Biochemist: A phenylalanine sits on a strand of this bacterial acyltransferase, with lysines and arginines nearby. The target sequence is: MQSQNNCGFYTQNEIQELGFVRVGKNVLISKNAKIYGASKISIGSNVRIDDFCILSGRIEIGDFVHLGASSNITGSDVGVIIKDFCSISSHVRIFAISDDYTGEGMTNPCIPNHFKQIQKQRIILEKHCIIGSGSMIIPKAYLAEGVAVGAMSLLVRETKPWGVYFGIPAKRIKERKKDILQLEQEFLKTQNIMGGGDRQIISPSSKKVCA

The starting minibinder is: SNLNPDQQQYVREMIAIVRLAMQQAIDFHNSDEPDGLYKEDNGDEGGYKSRKDFARDVYSQLSEYLSYLQSLL

How do they meet?

Structural biologist: Every structure and binding change here is computed, not measured. That residue, target Phe166, meets the binder's first and third helices, while the second helix lies against target Lys171 through Glu175. Each round makes substitutions in the parent, the best binder so far.

Biochemist: Is p.Phe28Gln with p.Asp41Glu predicted to bind less well than the parent?

Structural biologist: Yes, predicted binding is weaker. In the first helix, binder Phe28 rests against target Val164, Phe166, Ile173 and Lys174; in the second, binder Asp41 touches target Arg172 near the like-charged Glu175. The variant cannot be placed reliably, but glutamine probably suits that largely hydrophobic patch poorly.

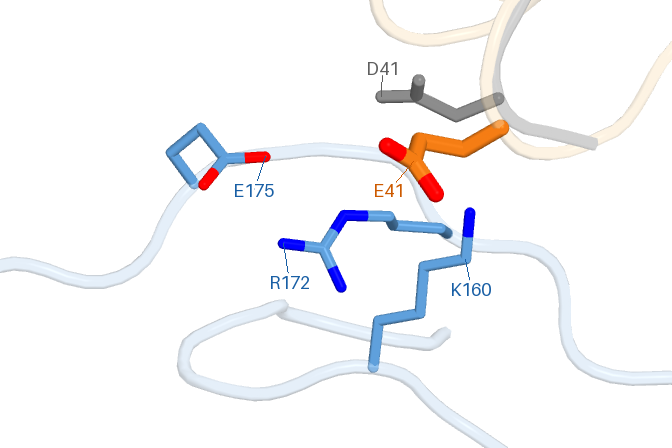
The p.Asp41Glu site, with the old side chain gray, the new one orange, and target Lys160, Arg172 and Glu175 blue. Throughout, dashed lines are the polar contacts of just the one model drawn; the text follows the consensus of the predictions, so the two can differ.

Biochemist: Does p.Asp41Gln with p.Asn42Asp improve binding?

Structural biologist: No, predicted binding is far worse. Binder Asn42, in the second helix, touches target Lys171 and hydrogen-bonds to the backbone of Arg172. The new contacts are uncertain, but aspartate lacks the amide donor that bond may need.

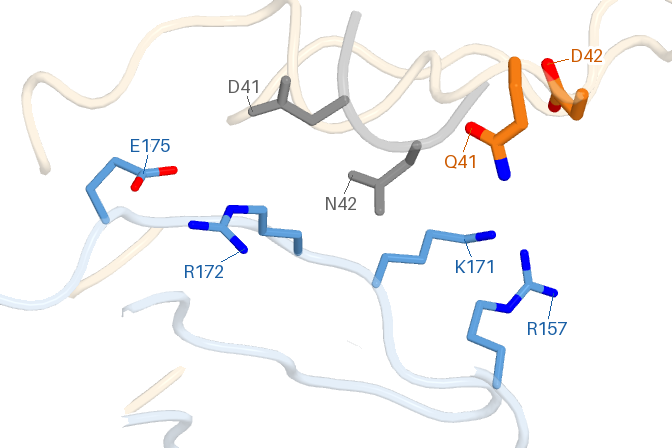
Substitutions p.Asp41Gln and p.Asn42Asp, overlaid on the parent's pose, with target Arg157, Lys171, Arg172 and Glu175.

Biochemist: Would p.Ile17Met with p.Glu45Lys outcompete the parent?

Structural biologist: No, it is expected to lose. At binder position 17, in the first helix, methionine keeps isoleucine's contacts with target His91, Ser133 and Met152. Binder loop residue 45 loses its salt bridge to target Arg157, although binder Asp41 picks one up. Reversing the charge near an arginine may be the cost.

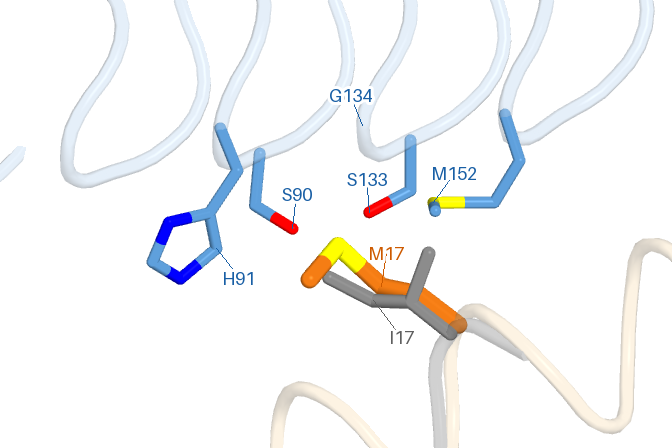
Substitution p.Ile17Met beside target His91, Ser133 and Met152.

Biochemist: Consider p.Ile17Met with p.Leu20Pro. Does that raise, lower or preserve binding?

Structural biologist: It lowers predicted binding. Binder Leu20 lies against target Ala151, and the variant has no dependable placement. Proline lacks a backbone amide hydrogen, so it may distort the first helix.

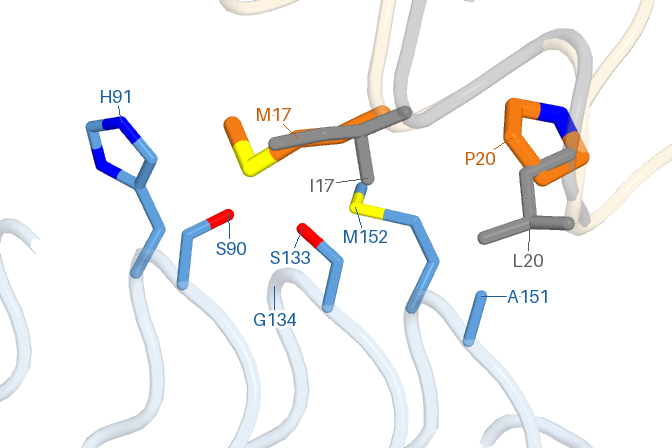
Substitutions p.Ile17Met and p.Leu20Pro near target His91, Ala151 and Met152.

Biochemist: Is p.Ala21Val with p.Glu45Trp expected to bind less well?

Structural biologist: Yes, it is expected to bind much less well. Binder Ala21, on the first helix, nestles against target Ala151 and Met152, where branched valine may not fit. Tryptophan also cannot keep the salt bridge to target Arg157. With the new arrangement uncertain, either could be responsible.

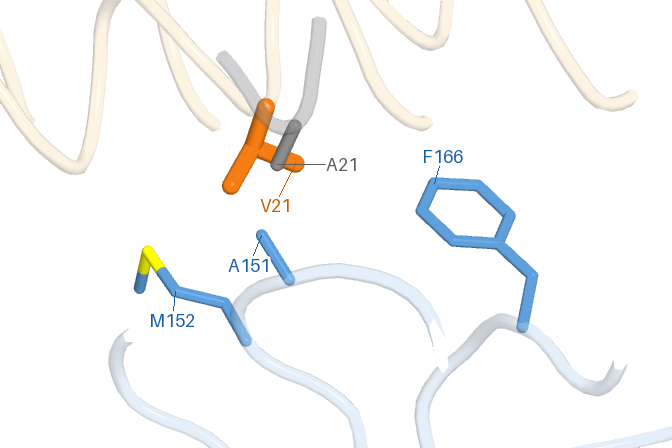
Substitution p.Ala21Val with target Ala151, Met152 and Phe166.

Biochemist: Does p.Leu37Asn with p.Asn42Asp bind better?

Structural biologist: No, modelled binding drops sharply. Binder Leu37, in the second helix, contacts target Lys174 and Glu175, and the variant's geometry is unresolved. Both rounds with p.Asn42Asp fare badly, which casts suspicion on it without isolating it.

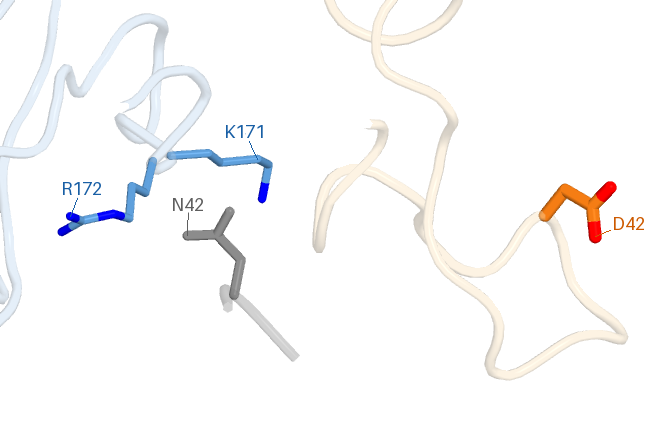
Substitution p.Asn42Asp, superimposed on the parent's pose, with target Lys171 and Arg172.

Biochemist: Would p.Phe28Glu with p.Glu45Gln beat the parent for the target?

Structural biologist: No, it is predicted to lose. Binder Glu28 forms a salt bridge with target Lys174 and still touches Ile173, but gives up Val164 and Phe166. Binder Gln45 loses the bridge to target Arg157 and only grazes Lys171, while binder Gln24 leaves target Gly150. The new charge pair apparently cannot repay those losses.

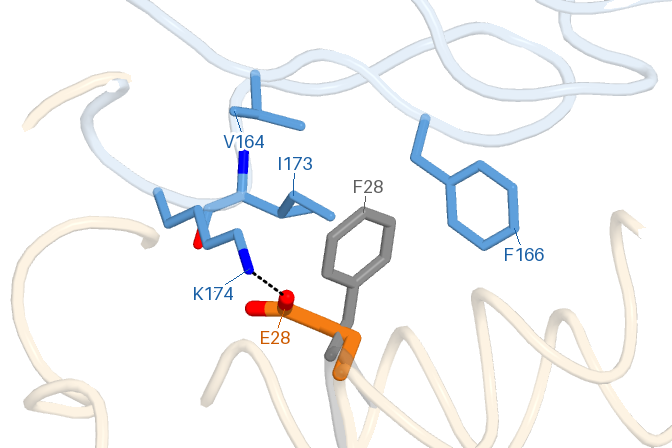
Substitution p.Phe28Glu among target Val164, Phe166, Ile173 and Lys174.

Biochemist: Take p.Ile17Arg with p.Leu37Val. Does binding rise, fall or hold?

Structural biologist: It falls steeply in the prediction, and no trustworthy pose emerges. Arginine may be too long and charged for isoleucine's place by target His91 and Met152, and valine may not reach leucine's partners, target Lys174 and Glu175.

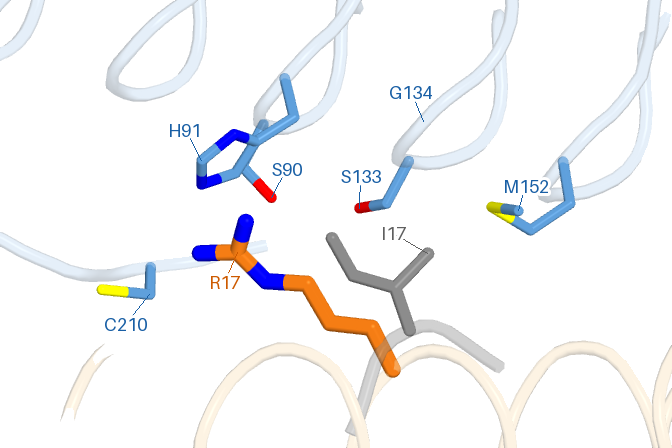
Substitution p.Ile17Arg, laid onto the parent's pose, with target His91, Ser133 and Met152.

Biochemist: Would p.Val18Thr with p.Ser31Glu be expected to bind less well than the parent?

Structural biologist: No, it is predicted to bind better, and it becomes the parent. Binder Ser31, in a loop, has no stable partner, whereas glutamate lies against target Lys174 and forms a salt bridge. First-helix position 18 only brushes target Met152 either way, and binder Leu62 gains contact with that methionine. The bridge seems the likelier contributor.

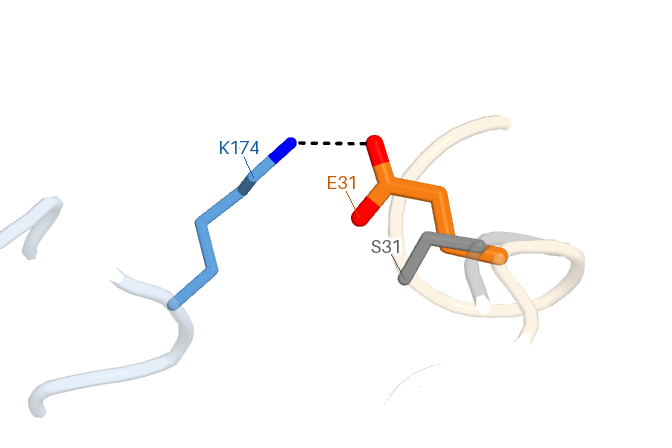
Substitution p.Ser31Glu beside target Lys174.

Biochemist: Does p.Gln24Phe with p.Asp41Leu strengthen binding?

Structural biologist: No, computed binding is far weaker. Binder Gln24, on the first helix, touches target Gly150 and Phe166 and hydrogen-bonds to the Ala151 backbone. In this parent, binder Asp41 forms salt bridges with target Lys160 and Arg172. The variant's placement is unclear, but neither hydrophobic side chain can supply those polar bonds.

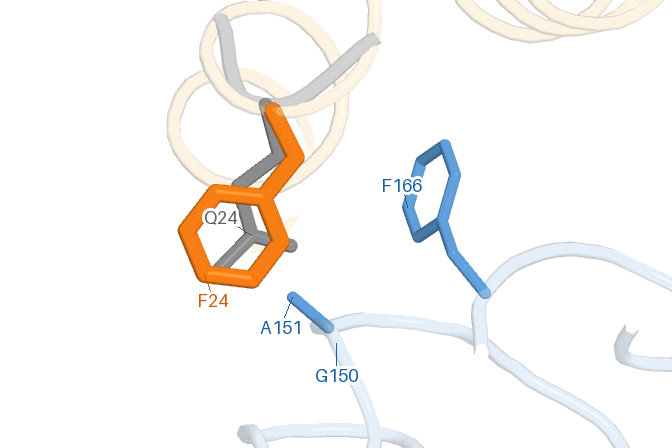
Substitution p.Gln24Phe with target Gly150, Ala151 and Phe166.

Biochemist: Would p.Thr18Val with p.Glu31Trp outcompete the parent?

Structural biologist: No, it is expected to lose by a wide margin. Binder Trp31 touches target Lys174 without the salt bridge, and binder Val18 makes no lasting contact. Binder Phe28 also loses target Lys174, and binder Tyr48 loses target Lys171. This suggests that position 31 needs charge more than bulk.

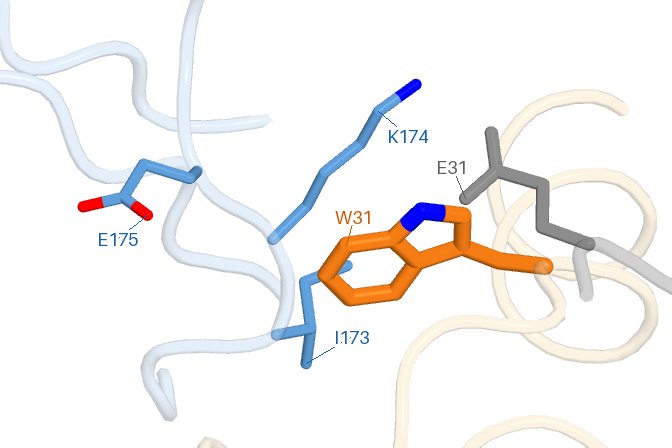
Substitution p.Glu31Trp near target Ile173, Lys174 and Glu175.

Biochemist: Consider p.Tyr38Phe alone. Does it raise, lower or preserve binding?

Structural biologist: It raises predicted binding and is carried forward. Either ring, on the binder's second helix, rests against target Lys171. The gain belongs to removing the hydroxyl, though the contacts do not explain why.

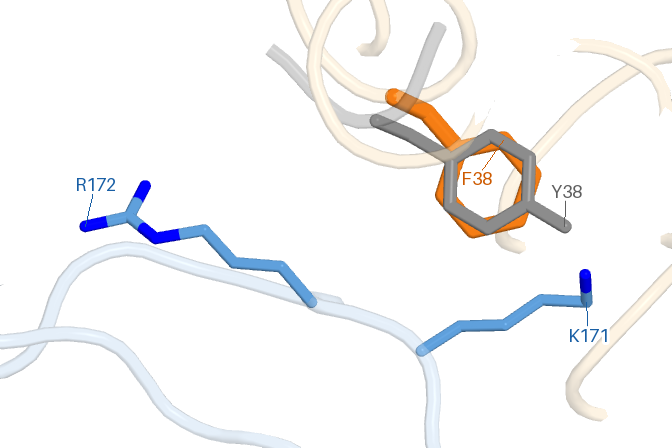
Substitution p.Tyr38Phe with target Lys171 and Arg172.

Biochemist: Should p.Glu31Asp with p.Gly36Ala be expected to bind less well?

Structural biologist: No, predicted binding is comparable, so the parent stays. Binder Asp31 keeps the salt bridge to target Lys174 without glutamate's packing. Binder loop position 36 has no steady partner before or after, and binder Phe54 loses target Gly167. The shorter acid appears sufficient.

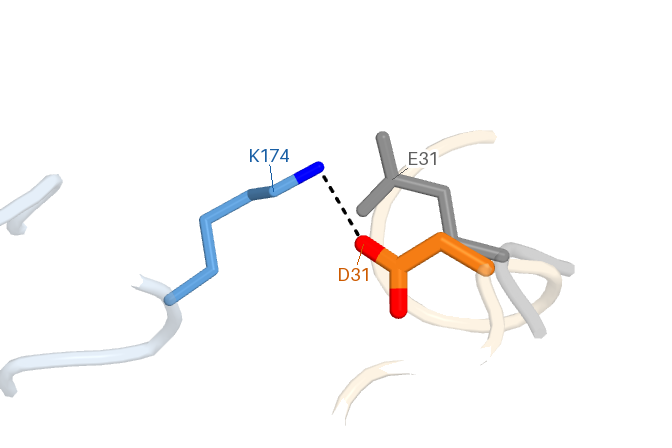
Substitution p.Glu31Asp beside target Lys174.

Biochemist: Does p.Glu33Asp with p.Asn42Asp improve binding?

Structural biologist: No, it is predicted to bind far worse. Binder Asp42 trades a hydrogen bond with target Arg157 for a salt bridge, but loses target Arg172, backbone bond included. Binder loop residue 33 loses its faint touch on target Lys174. Binder Arg51 and Phe54 gain contacts with target Ile173, yet binder Asp41 loses its bridge to target Arg172, and binder Glu45 and Tyr48 lose contacts with target Lys171. I infer that asparagine organizes this region in a way complementary charge cannot.

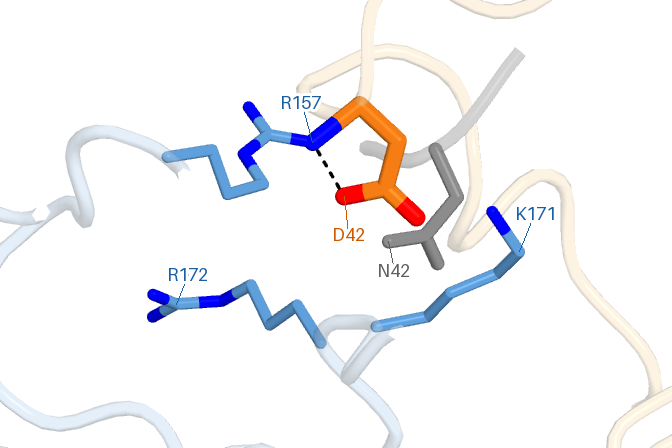
Substitution p.Asn42Asp among target Arg157, Lys171 and Arg172.

Biochemist: Would p.Ala55Leu with p.Gln61Arg outcompete the parent?

Structural biologist: Yes, it is predicted to, and both third-helix substitutions are kept. Binder Ala55 scarcely reaches target Ile173, whereas leucine settles against target Phe166. Binder Gln61 has no regular partner, whereas arginine hydrogen-bonds to the backbone of target Ile168. Binder Phe54 exchanges target Gly167 for Ile173, and binder Gln24 loses target Gly150. The added packing, the new bond or both may help.

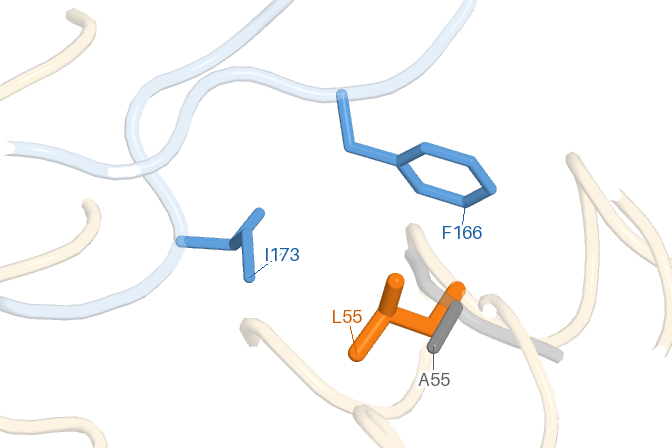
Substitution p.Ala55Leu with target Phe166 and Ile173.

Biochemist: Take p.Glu31Asp with p.Pro34Ser. Does binding rise, fall or hold?

Structural biologist: Modelled binding holds about level, and the parent is unchanged. Binder Asp31 again gives up packing but keeps the bridge to target Lys174, while binder loop position 34 makes no consistent contact as either residue.

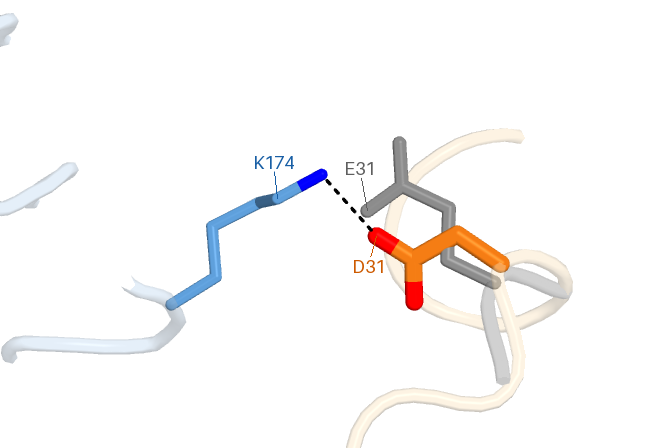
The p.Glu31Asp site with target Lys174.

Biochemist: Which design comes out best overall?

Structural biologist: The one carrying p.Val18Thr, p.Ser31Glu, p.Tyr38Phe, p.Ala55Leu and p.Gln61Arg. It is predicted to bind far better than the start, with a confidently modelled interface. Its sequence is: SNLNPDQQQYVREMIAITRLAMQQAIDFHNEDEPDGLFKEDNGDEGGYKSRKDFLRDVYSRLSEYLSYLQSLL

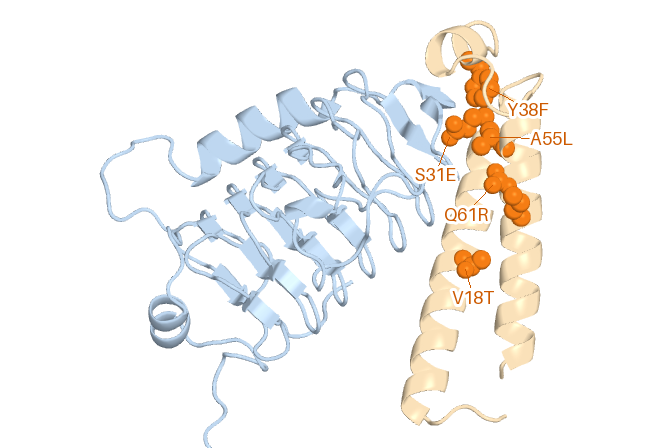
The whole final complex, with the target pale blue, the binder pale orange and side chains that differ from the start as orange spheres.

Biochemist: So what does this target want from a binder?

Structural biologist: The predictions favor hydrophobic cover over target Phe166, supplied by binder Ala25, Phe28, Phe54, Leu55 and Val58, and around target Ala151 and Met152, supplied by binder Ile17, Leu20, a small Ala21, Leu62 and Tyr65. Against target Lys171, they prefer phenylalanine to tyrosine at binder position 38. They also favor hydrogen bonds to the target backbone from binder Gln24, Asn42 and Arg61, and either acid at binder position 31 for target Lys174.

Most substitutions come in pairs, so individual blame is tentative. Still, the predictions disfavor binders with a polar residue at 28, arginine at 17, proline at 20, extra bulk at 21, hydrophobic replacements at 24 and 41, tryptophan at 31 or no glutamate at 45. The largest recurring losses accompany aspartate at 42, despite the positive charges around it.